# Side-chain changes in a nanobody directed at an actinomycete lipocalin-like protein

The surface covered by the nanobody belonged to a lipocalin-like domain-containing protein from Actinomycetes. It consisted of β-strands rich in nonpolar side chains, bordered by loops that offered both hydrophobic patches and hydrogen-bonding groups.

Target sequence: MSDDLVPFLGHWVLDPARSAYTGGNPPRSGHYDLRLDGDRLVVSIEGVLGSGDPIRTGYTLDLWQDTPMSVGAVDRVRTVVEPRRFCTIAYAGAQAVARAWRILGNLNEMTIVQSAPDVFGVWRDDVSVYRRQF

Starting nanobody: EVQLVESGGGVVQPGGSLRLSCAASGFTLSYSDLYWYRQAAGIERELIAAISDDGNTRYVDSVKGRFTISRDNSENTMYLQMNSLRAEDTGLYYCATLLKTFIFPPYSYWGQGTLVTVSS

The predicted pose of the binder on its target:
Amino acid sequence: MSDDLVPFLGHWVLDPARSAYTGGNPPRSGHYDLRLDGDRLVVSIEGVLGSGDPIRTGYTLDLWQDTPMSVGAVDRVRTVVEPRRFCTIAYAGAQAVARAWRILGNLNEMTIVQSAPDVFGVWRDDVSVYRRQF
Amino acid sequence: EVQLVESGGGVVQPGGSLRLSCAASGFTLSYSDLYWYRQAAGIERELIAAISDDGNTRYVDSVKGRFTISRDNSENTMYLQMNSLRAEDTGLYYCATLLKTFIFPPYSYWGQGTLVTVSS
Repeated sequence: MSDDLVPFLGHWVLDPARSAYTGGNPPRSGHYDLRLDGDRLVVSIEGVLGSGDPIRTGYTLDLWQDTPMSVGAVDRVRTVVEPRRFCTIAYAGAQAVARAWRILGNLNEMTIVQSAPDVFGVWRDDVSVYRRQF
Repeated sequence: EVQLVESGGGVVQPGGSLRLSCAASGFTLSYSDLYWYRQAAGIERELIAAISDDGNTRYVDSVKGRFTISRDNSENTMYLQMNSLRAEDTGLYYCATLLKTFIFPPYSYWGQGTLVTVSS
């Protein structure tokens, strides 16, 4: 499991021109950092929102159990690791309310497909394309 | 800082009308899906109306034909026009957004609510 995360580790830069967001307010820039701390995955994110405001945030994911989290109505996140992709699923109680797949295209390109319901309850995707920064 | 502020609630007789406003600051509403919820005493908060970023609207059956959700992107404000009000429409009305971006999980923002009382 932890070995499957190794190709994801490092620094990633958002490519807004190749990214697509159905909910509006596309970011102007983004940086995504992944590192391991034992059996936990540390995610650090910074960038500039479509409004122009800077954002810096992050979280640490437990790989063997659900991660407690308090963001809006979300109370926990489940992490599923597979070869060349991993998913986080956000829950409010028993209800899954968002998910995000991180997918390696090659060792230098990561696509994140984040999905959540629209106003009709239909799950829609936002796609962020990242390039590795050495 | 992202902020949503509802206004326009009050006391009205059955059959009357109210217009609720939801003013946003700290982000542009035109790129977000927008929602009105209501909460009557002792009941879970329920979604009653929604408008997508491209203007498509959805209503629950109990308000269809009586309530109209709209947005004014130039004023960064969403509205709920409530006509033919009934006693069962009494409750605290909240506006909410869903701000989807490159951040997981997506952020939802809520106002503090505005009270609507329909009484004879």

All structures and judgements of binding came from prediction rather than experiment. Each candidate was made from, and compared with, the best design up to that point, called the reference. Residues were numbered sequentially along each chain, not by an antibody scheme.

## p.Asp33Arg/p.Ile103Leu

In the binder, Asp33 of CDR1 lay against target Val119, while Ile103 of CDR3 touched target Ile45, Ile55 and Thr57 and hydrogen-bonded through its backbone to Gln114. With arginine and leucine in their places, the candidate ranked lower. It could not be positioned reliably, and the charge reversal could not be separated from the altered branching.

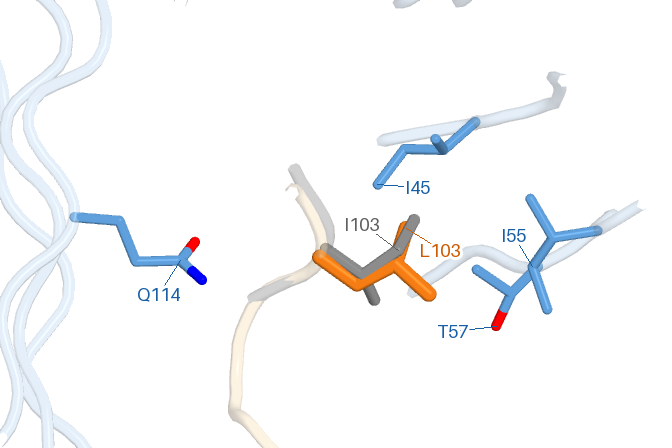
The p.Ile103Leu site, with the old side chain gray, the new one orange, and target Ile45, Ile55, Thr57 and Gln114 blue. In every panel, a dashed line is a polar contact in that particular model; the text counts only contacts that most of the models share.

## p.Phe104Trp

Tryptophan replaced CDR3 Phe104, which occupied a pocket on the target strands that included Val77, Thr88, Ala90, Ala98 and Ala100. The ranking was essentially unchanged, and phenylalanine stayed. The indole kept those contacts, reached target Tyr59 and hydrogen-bonded to the Arg99 backbone, suggesting that the pocket accepted a larger ring without rewarding it.

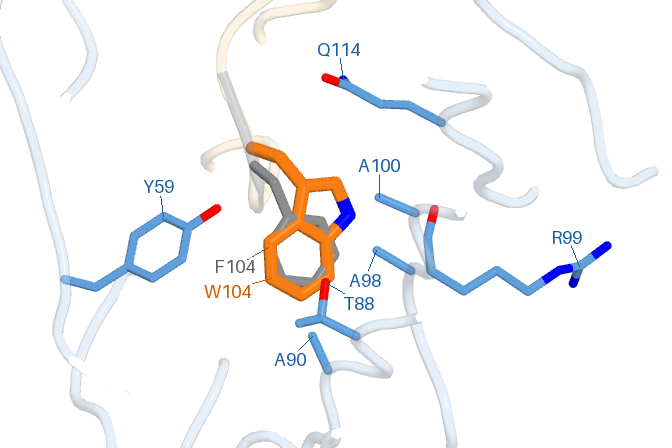
The p.Phe104Trp site among target Tyr59, Thr88, Ala90, Ala98 and Arg99.

## p.Ala50Met/p.Tyr107Trp

Two binder residues were enlarged: Ala50 of CDR2, which touched target Val119, and Tyr107 of CDR3, which touched target Val71. By the model, this candidate was less likely to bind. Crowding at either site was plausible, but no dependable structure showed it.

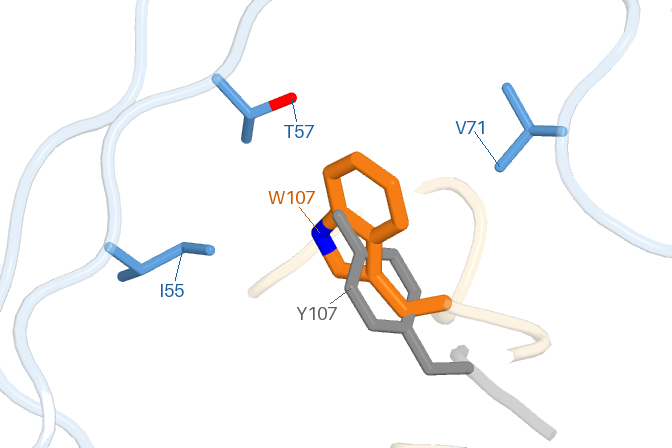
The p.Tyr107Trp site with target Ile55, Thr57 and Val71.

## p.Lys100Asn/p.Phe104Asp

In CDR3, asparagine replaced Lys100, which only grazed target residues such as Asn25 and Pro117, and aspartate replaced the pocket-filling Phe104. The candidate ranked far lower, and its placement was uncertain. Exchanging a ring for a charge in nonpolar surroundings was probably costly, although the loss of lysine may have contributed.

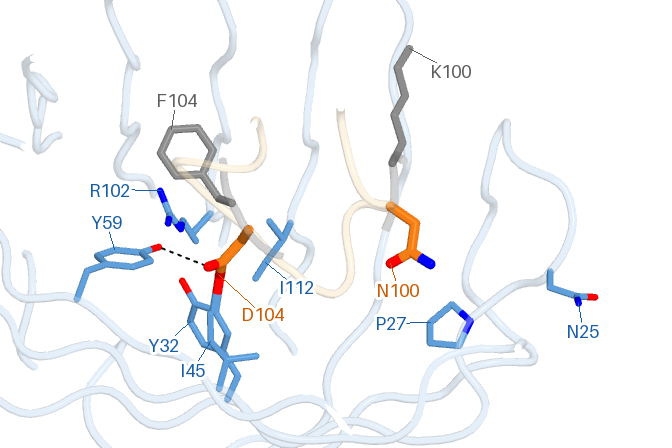
The p.Lys100Asn/p.Phe104Asp sites with target Asn25, Pro27, Ile45, Tyr59 and Arg102.

## p.Tyr35Val/p.Pro105Val

Valine replaced both binder Tyr35, which rested on target Val119, and CDR3 Pro105, which met target Met69, Val71 and Val74. A steep fall in rank followed. No reliable complex emerged; lost aromatic packing, a more flexible CDR3, or both could have been responsible.

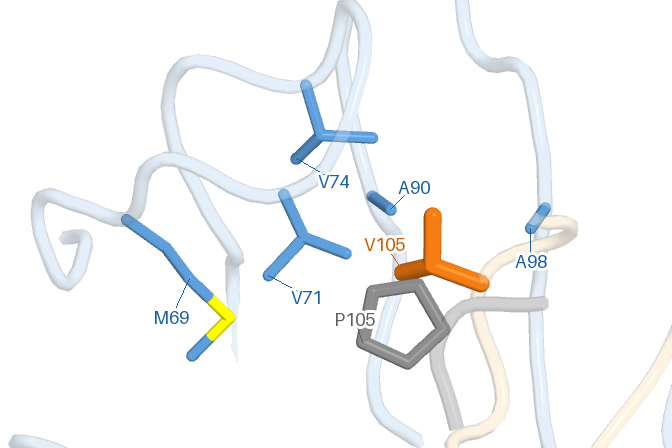
The p.Pro105Val site near target Met69, Val71 and Val74.

## p.Arg58Glu/p.Phe104Tyr

Arg58 of CDR2, which lay against target Phe120 and hydrogen-bonded to its backbone, became glutamate, while binder Phe104 in the strand pocket gained a hydroxyl. This pair ranked lower and gave no trustworthy geometry. Glutamate could not donate arginine's hydrogen bond, and the hydroxyl may have suited the pocket poorly.

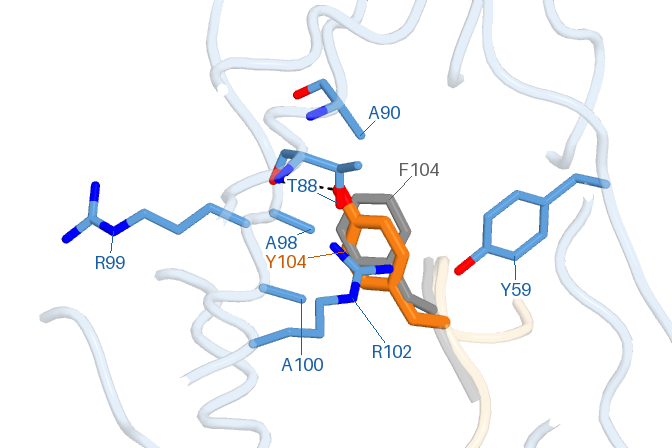
The p.Phe104Tyr site with target Tyr59, Thr88, Ala90, Ala98 and Arg102.

## p.Ile51Thr/p.Ser52Thr

Ile51 and Ser52 of CDR2, both in marginal contact with target Val119, became threonines. The model judged binding less likely and did not settle on an arrangement. Such faint original contacts did not explain the decline.

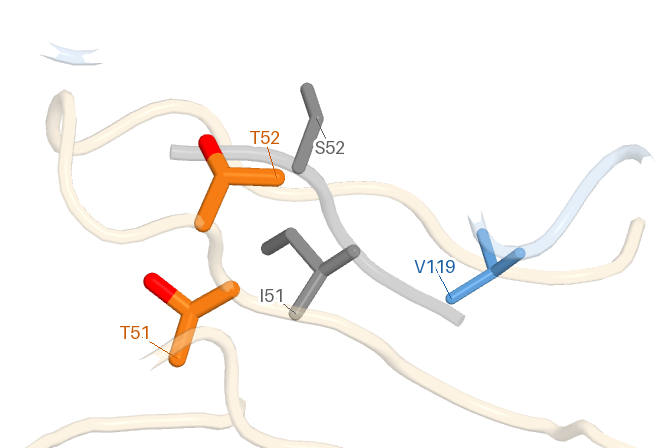
The p.Ile51Thr/p.Ser52Thr sites beside target Val119.

## p.Pro105Met/p.Pro106Leu

Both CDR3 prolines were replaced: Pro105, on target Met69, Val71 and Val74, and Pro106, on target Ala98. The candidate ranked much lower and lacked a reliable placement. Since the new residues were also nonpolar, the prolines may have mattered for their rigidity, which could have held neighbouring Phe104 in position.

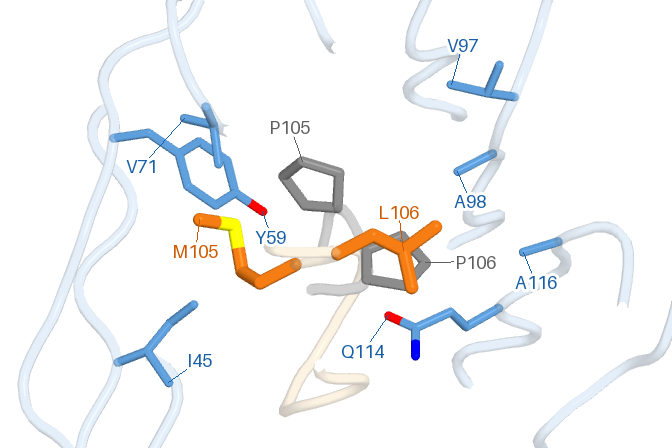
The p.Pro105Met/p.Pro106Leu sites with target Tyr59, Val71, Ala98 and Gln114.

## p.Tyr31Arg

Arginine replaced CDR1 Tyr31, which lay on target Gly24 and Asn25 and shared a backbone-to-backbone hydrogen bond with Gly24. The candidate ranked about level, so the starting design remained the reference. Arginine merely brushed that loop, implying that the tyrosine contacts had contributed little.

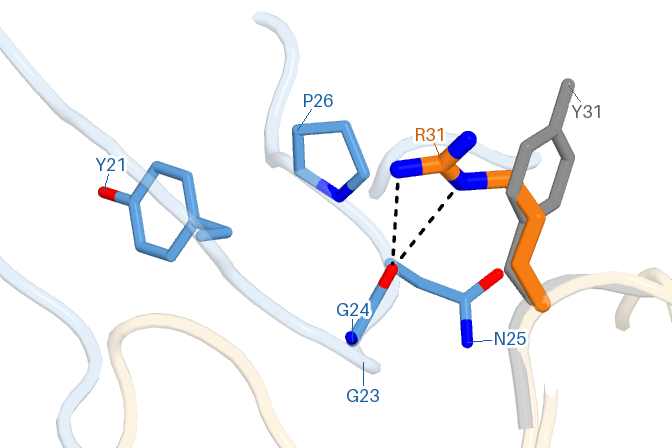
The p.Tyr31Arg site beside target Tyr21, Gly24 and Asn25.

## p.Leu99Asp/p.Thr101Arg

Charges were introduced at CDR3 Leu99, which skimmed target Asn25, and Thr101, which lightly touched target residues including Tyr21, Leu49 and Gln114. The result ranked below the reference. Aspartate found no stable partner and arginine made only glancing contacts. Although binder Pro105 reached target Tyr59, binder Phe102 lost target Gly30, Ile45 and Ile55, suggesting disturbed packing along the loop.

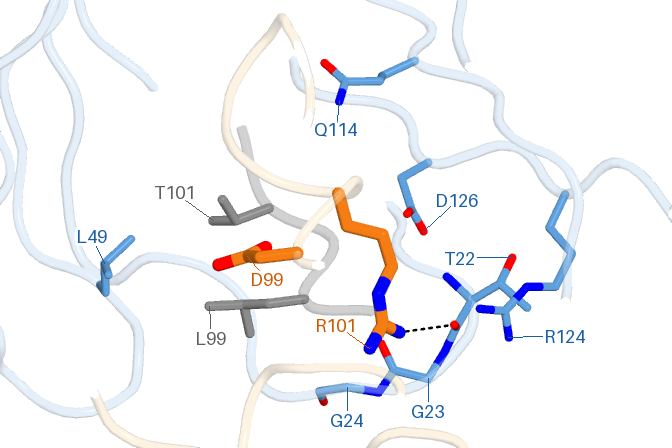
The p.Leu99Asp/p.Thr101Arg sites with target Thr22, Leu49, Gln114, Arg124 and Asp126.

## p.Tyr107Ile

CDR3 Tyr107, which leaned on target Val71, became isoleucine. This candidate ranked higher and became the reference. Ile107 packed against target Ile55 instead, and binder Thr28 gained contact with target Ser51 and hydrogen bonds to target Asp53, while binder Phe104 lost target Gln114. The smaller side chain may have let the nanobody settle with CDR1 closer to the surface.

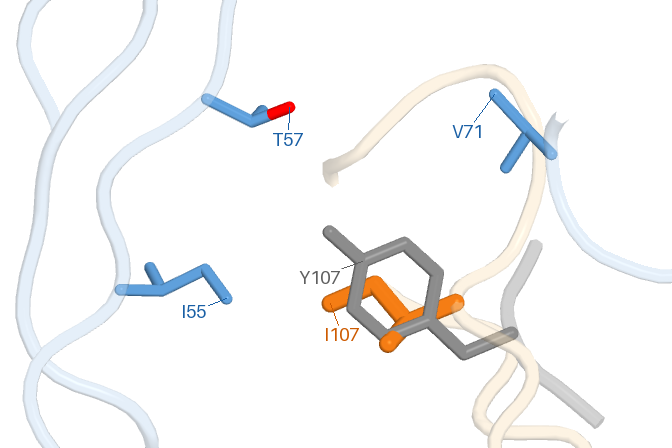
The p.Tyr107Ile site with target Ile55, Thr57 and Val71.

## p.Tyr31Asn/p.Leu99Met

In the new reference, binder Tyr31 touched target Asn25 and Ser51, and binder Leu99 touched target Leu49. Changing them to asparagine and methionine made binding more likely by the model, and both were carried forward. Asn31 hydrogen-bonded to target Asn25 and Ser51 and joined Met99 against Leu49, while binder Ser30 also bonded to Asn25. This polar network may have outweighed the bonds that binder Arg58 and Lys100 lost to the target backbone, though neither change was tested alone.

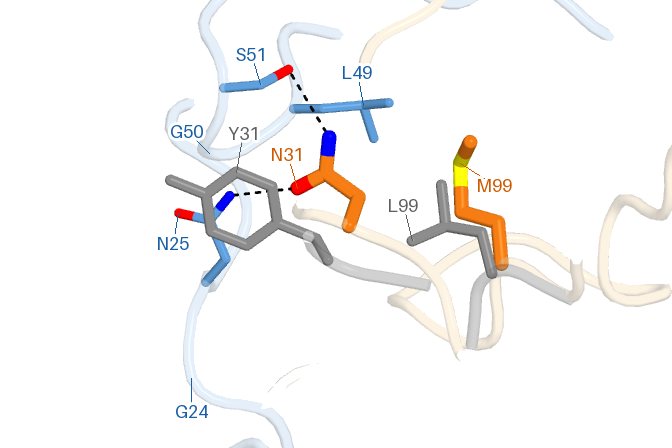
The p.Tyr31Asn/p.Leu99Met sites with target Asn25, Leu49 and Ser51.

## p.Phe104Tyr

Tyrosine was next introduced alone at binder Phe104, whose pocket now included target Tyr59. The candidate ranked far lower. Tyr104 hydrogen-bonded to target Tyr59 and the backbones of Thr88, Ala90 and Ala98, but no longer packed against Tyr59, Val77, Ile89 or Ala90. Because tryptophan had been tolerated earlier, burial of the hydroxyl seemed a likelier cause than size.

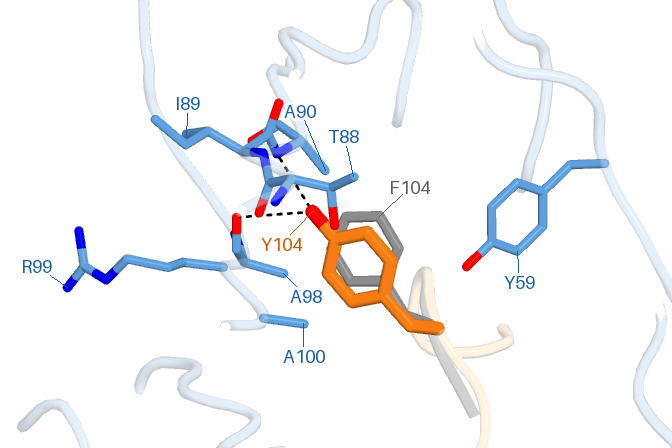
The p.Phe104Tyr site among target Tyr59, Thr88, Ile89, Ala90 and Ala98.

## p.Ser30Ile/p.Ala50Ile

Isoleucine replaced binder Ser30, a hydrogen-bond partner of target Asn25, and binder Ala50, which sat against target Val119. Binding became much less likely by the model. Neither isoleucine made more than slight contact; binder Asn31 also lost target Leu49 and its bond to Ser51, and binder Asp33 lost Val119. Branched bulk at either site may have pushed the surfaces apart.

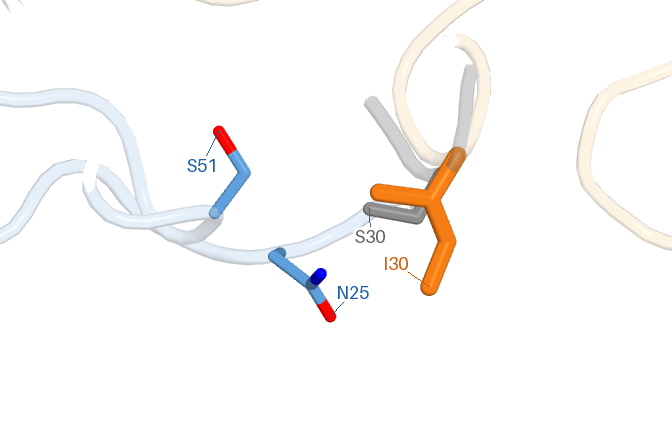
The p.Ser30Ile site beside target Asn25 and Ser51.

## p.Met99His

CDR3 Met99, in contact with target Leu49, became histidine. The rank hardly moved, and methionine was retained. Histidine met the same leucine, with a few contacts gained or lost elsewhere, suggesting that several side-chain shapes could serve here.

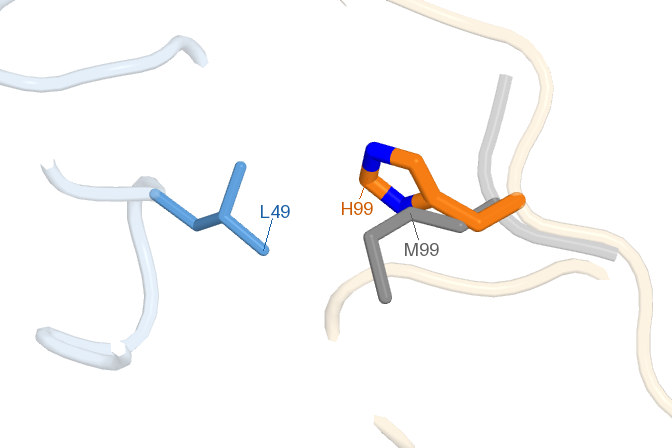
The p.Met99His site beside target Leu49.

## p.Arg58Tyr

Tyrosine replaced CDR2 Arg58, which in this reference simply rested on target Phe120. The two designs ranked alike, so arginine stayed. Tyrosine preserved the contact and binder Lys100 regained a hydrogen bond to the target Pro117 backbone, so a positive charge at position 58 appeared dispensable.

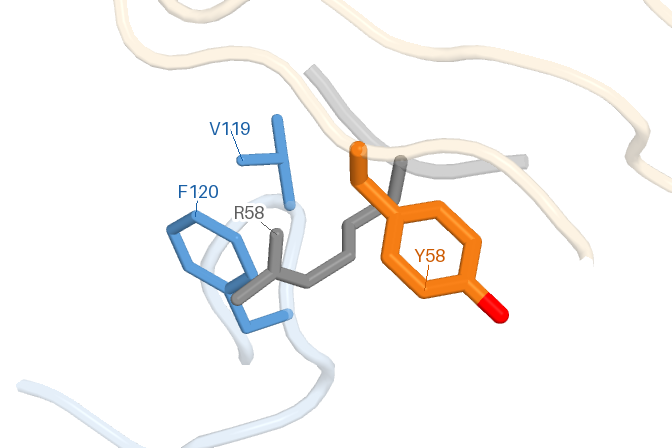
The p.Arg58Tyr site with target Val119 and Phe120.

## p.Phe27Tyr/p.Met99Leu

CDR1 Phe27, which scarcely reached target Asp53, became tyrosine, and binder Met99, on target Leu49, reverted to leucine. The candidate ranked higher, and both changes were kept. Each new residue made the same contact as its predecessor, while binder Phe102 exchanged target Leu49 for Gly47. These small differences did not explain the gain.

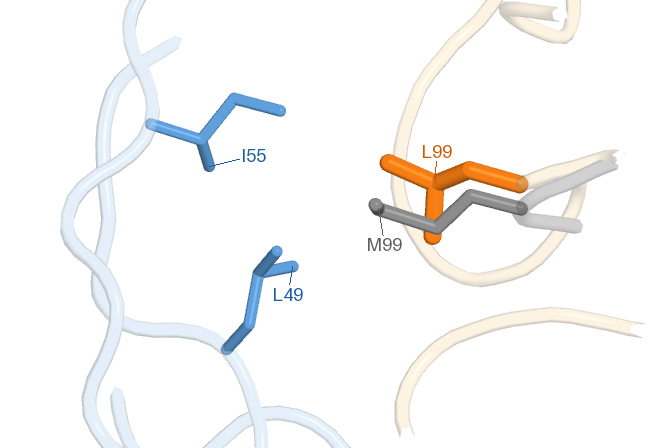
The p.Met99Leu site with target Leu49 and Ile55.

## The resulting design: p.Phe27Tyr/p.Tyr31Asn/p.Tyr107Ile

That last candidate was the best overall. It ranked far higher than the starting nanobody, and its interface was predicted with confidence.

Final nanobody: EVQLVESGGGVVQPGGSLRLSCAASGYTLSNSDLYWYRQAAGIERELIAAISDDGNTRYVDSVKGRFTISRDNSENTMYLQMNSLRAEDTGLYYCATLLKTFIFPPISYWGQGTLVTVSS

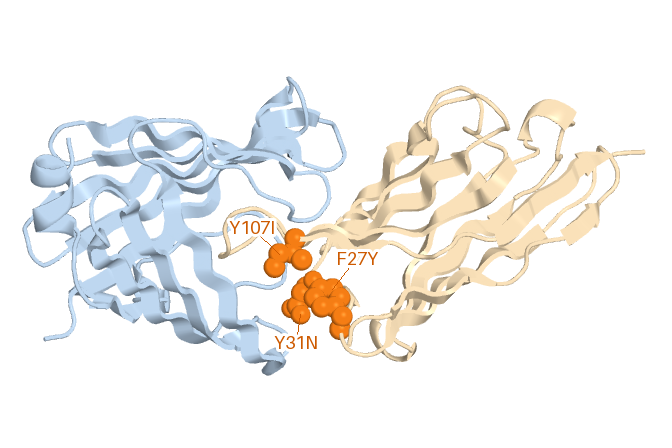
The whole final complex, with the target pale blue, the binder pale orange, and side chains differing from the start as orange spheres.

The predictions favored a nonpolar CDR3 core, from Phe102 to Pro106, laid across the target strands. Binder position 104 was best served by phenylalanine or tryptophan, and every candidate that removed Pro105 ranked far lower, although always alongside a second change. Isoleucine was preferred to tyrosine at 107, while leucine, methionine and histidine at 99 could each cover target Leu49.

Around this core, the predictions favored small polar residues in CDR1, where Thr28, Ser30 and Asn31 hydrogen-bonded to target Asp53, Asn25 and Ser51. Binder Asp33, Tyr35 and Ala50 surrounded target Val119, and either arginine or tyrosine at 58 covered target Phe120.

The clearest feature to avoid was a tyrosine hydroxyl in the pocket, despite the hydrogen bonds it added. With less certainty, because the changes came in pairs, the predictions also disfavored new charges in CDR3, charge reversal at binder positions 33 and 58, and added bulk at 30 and 50.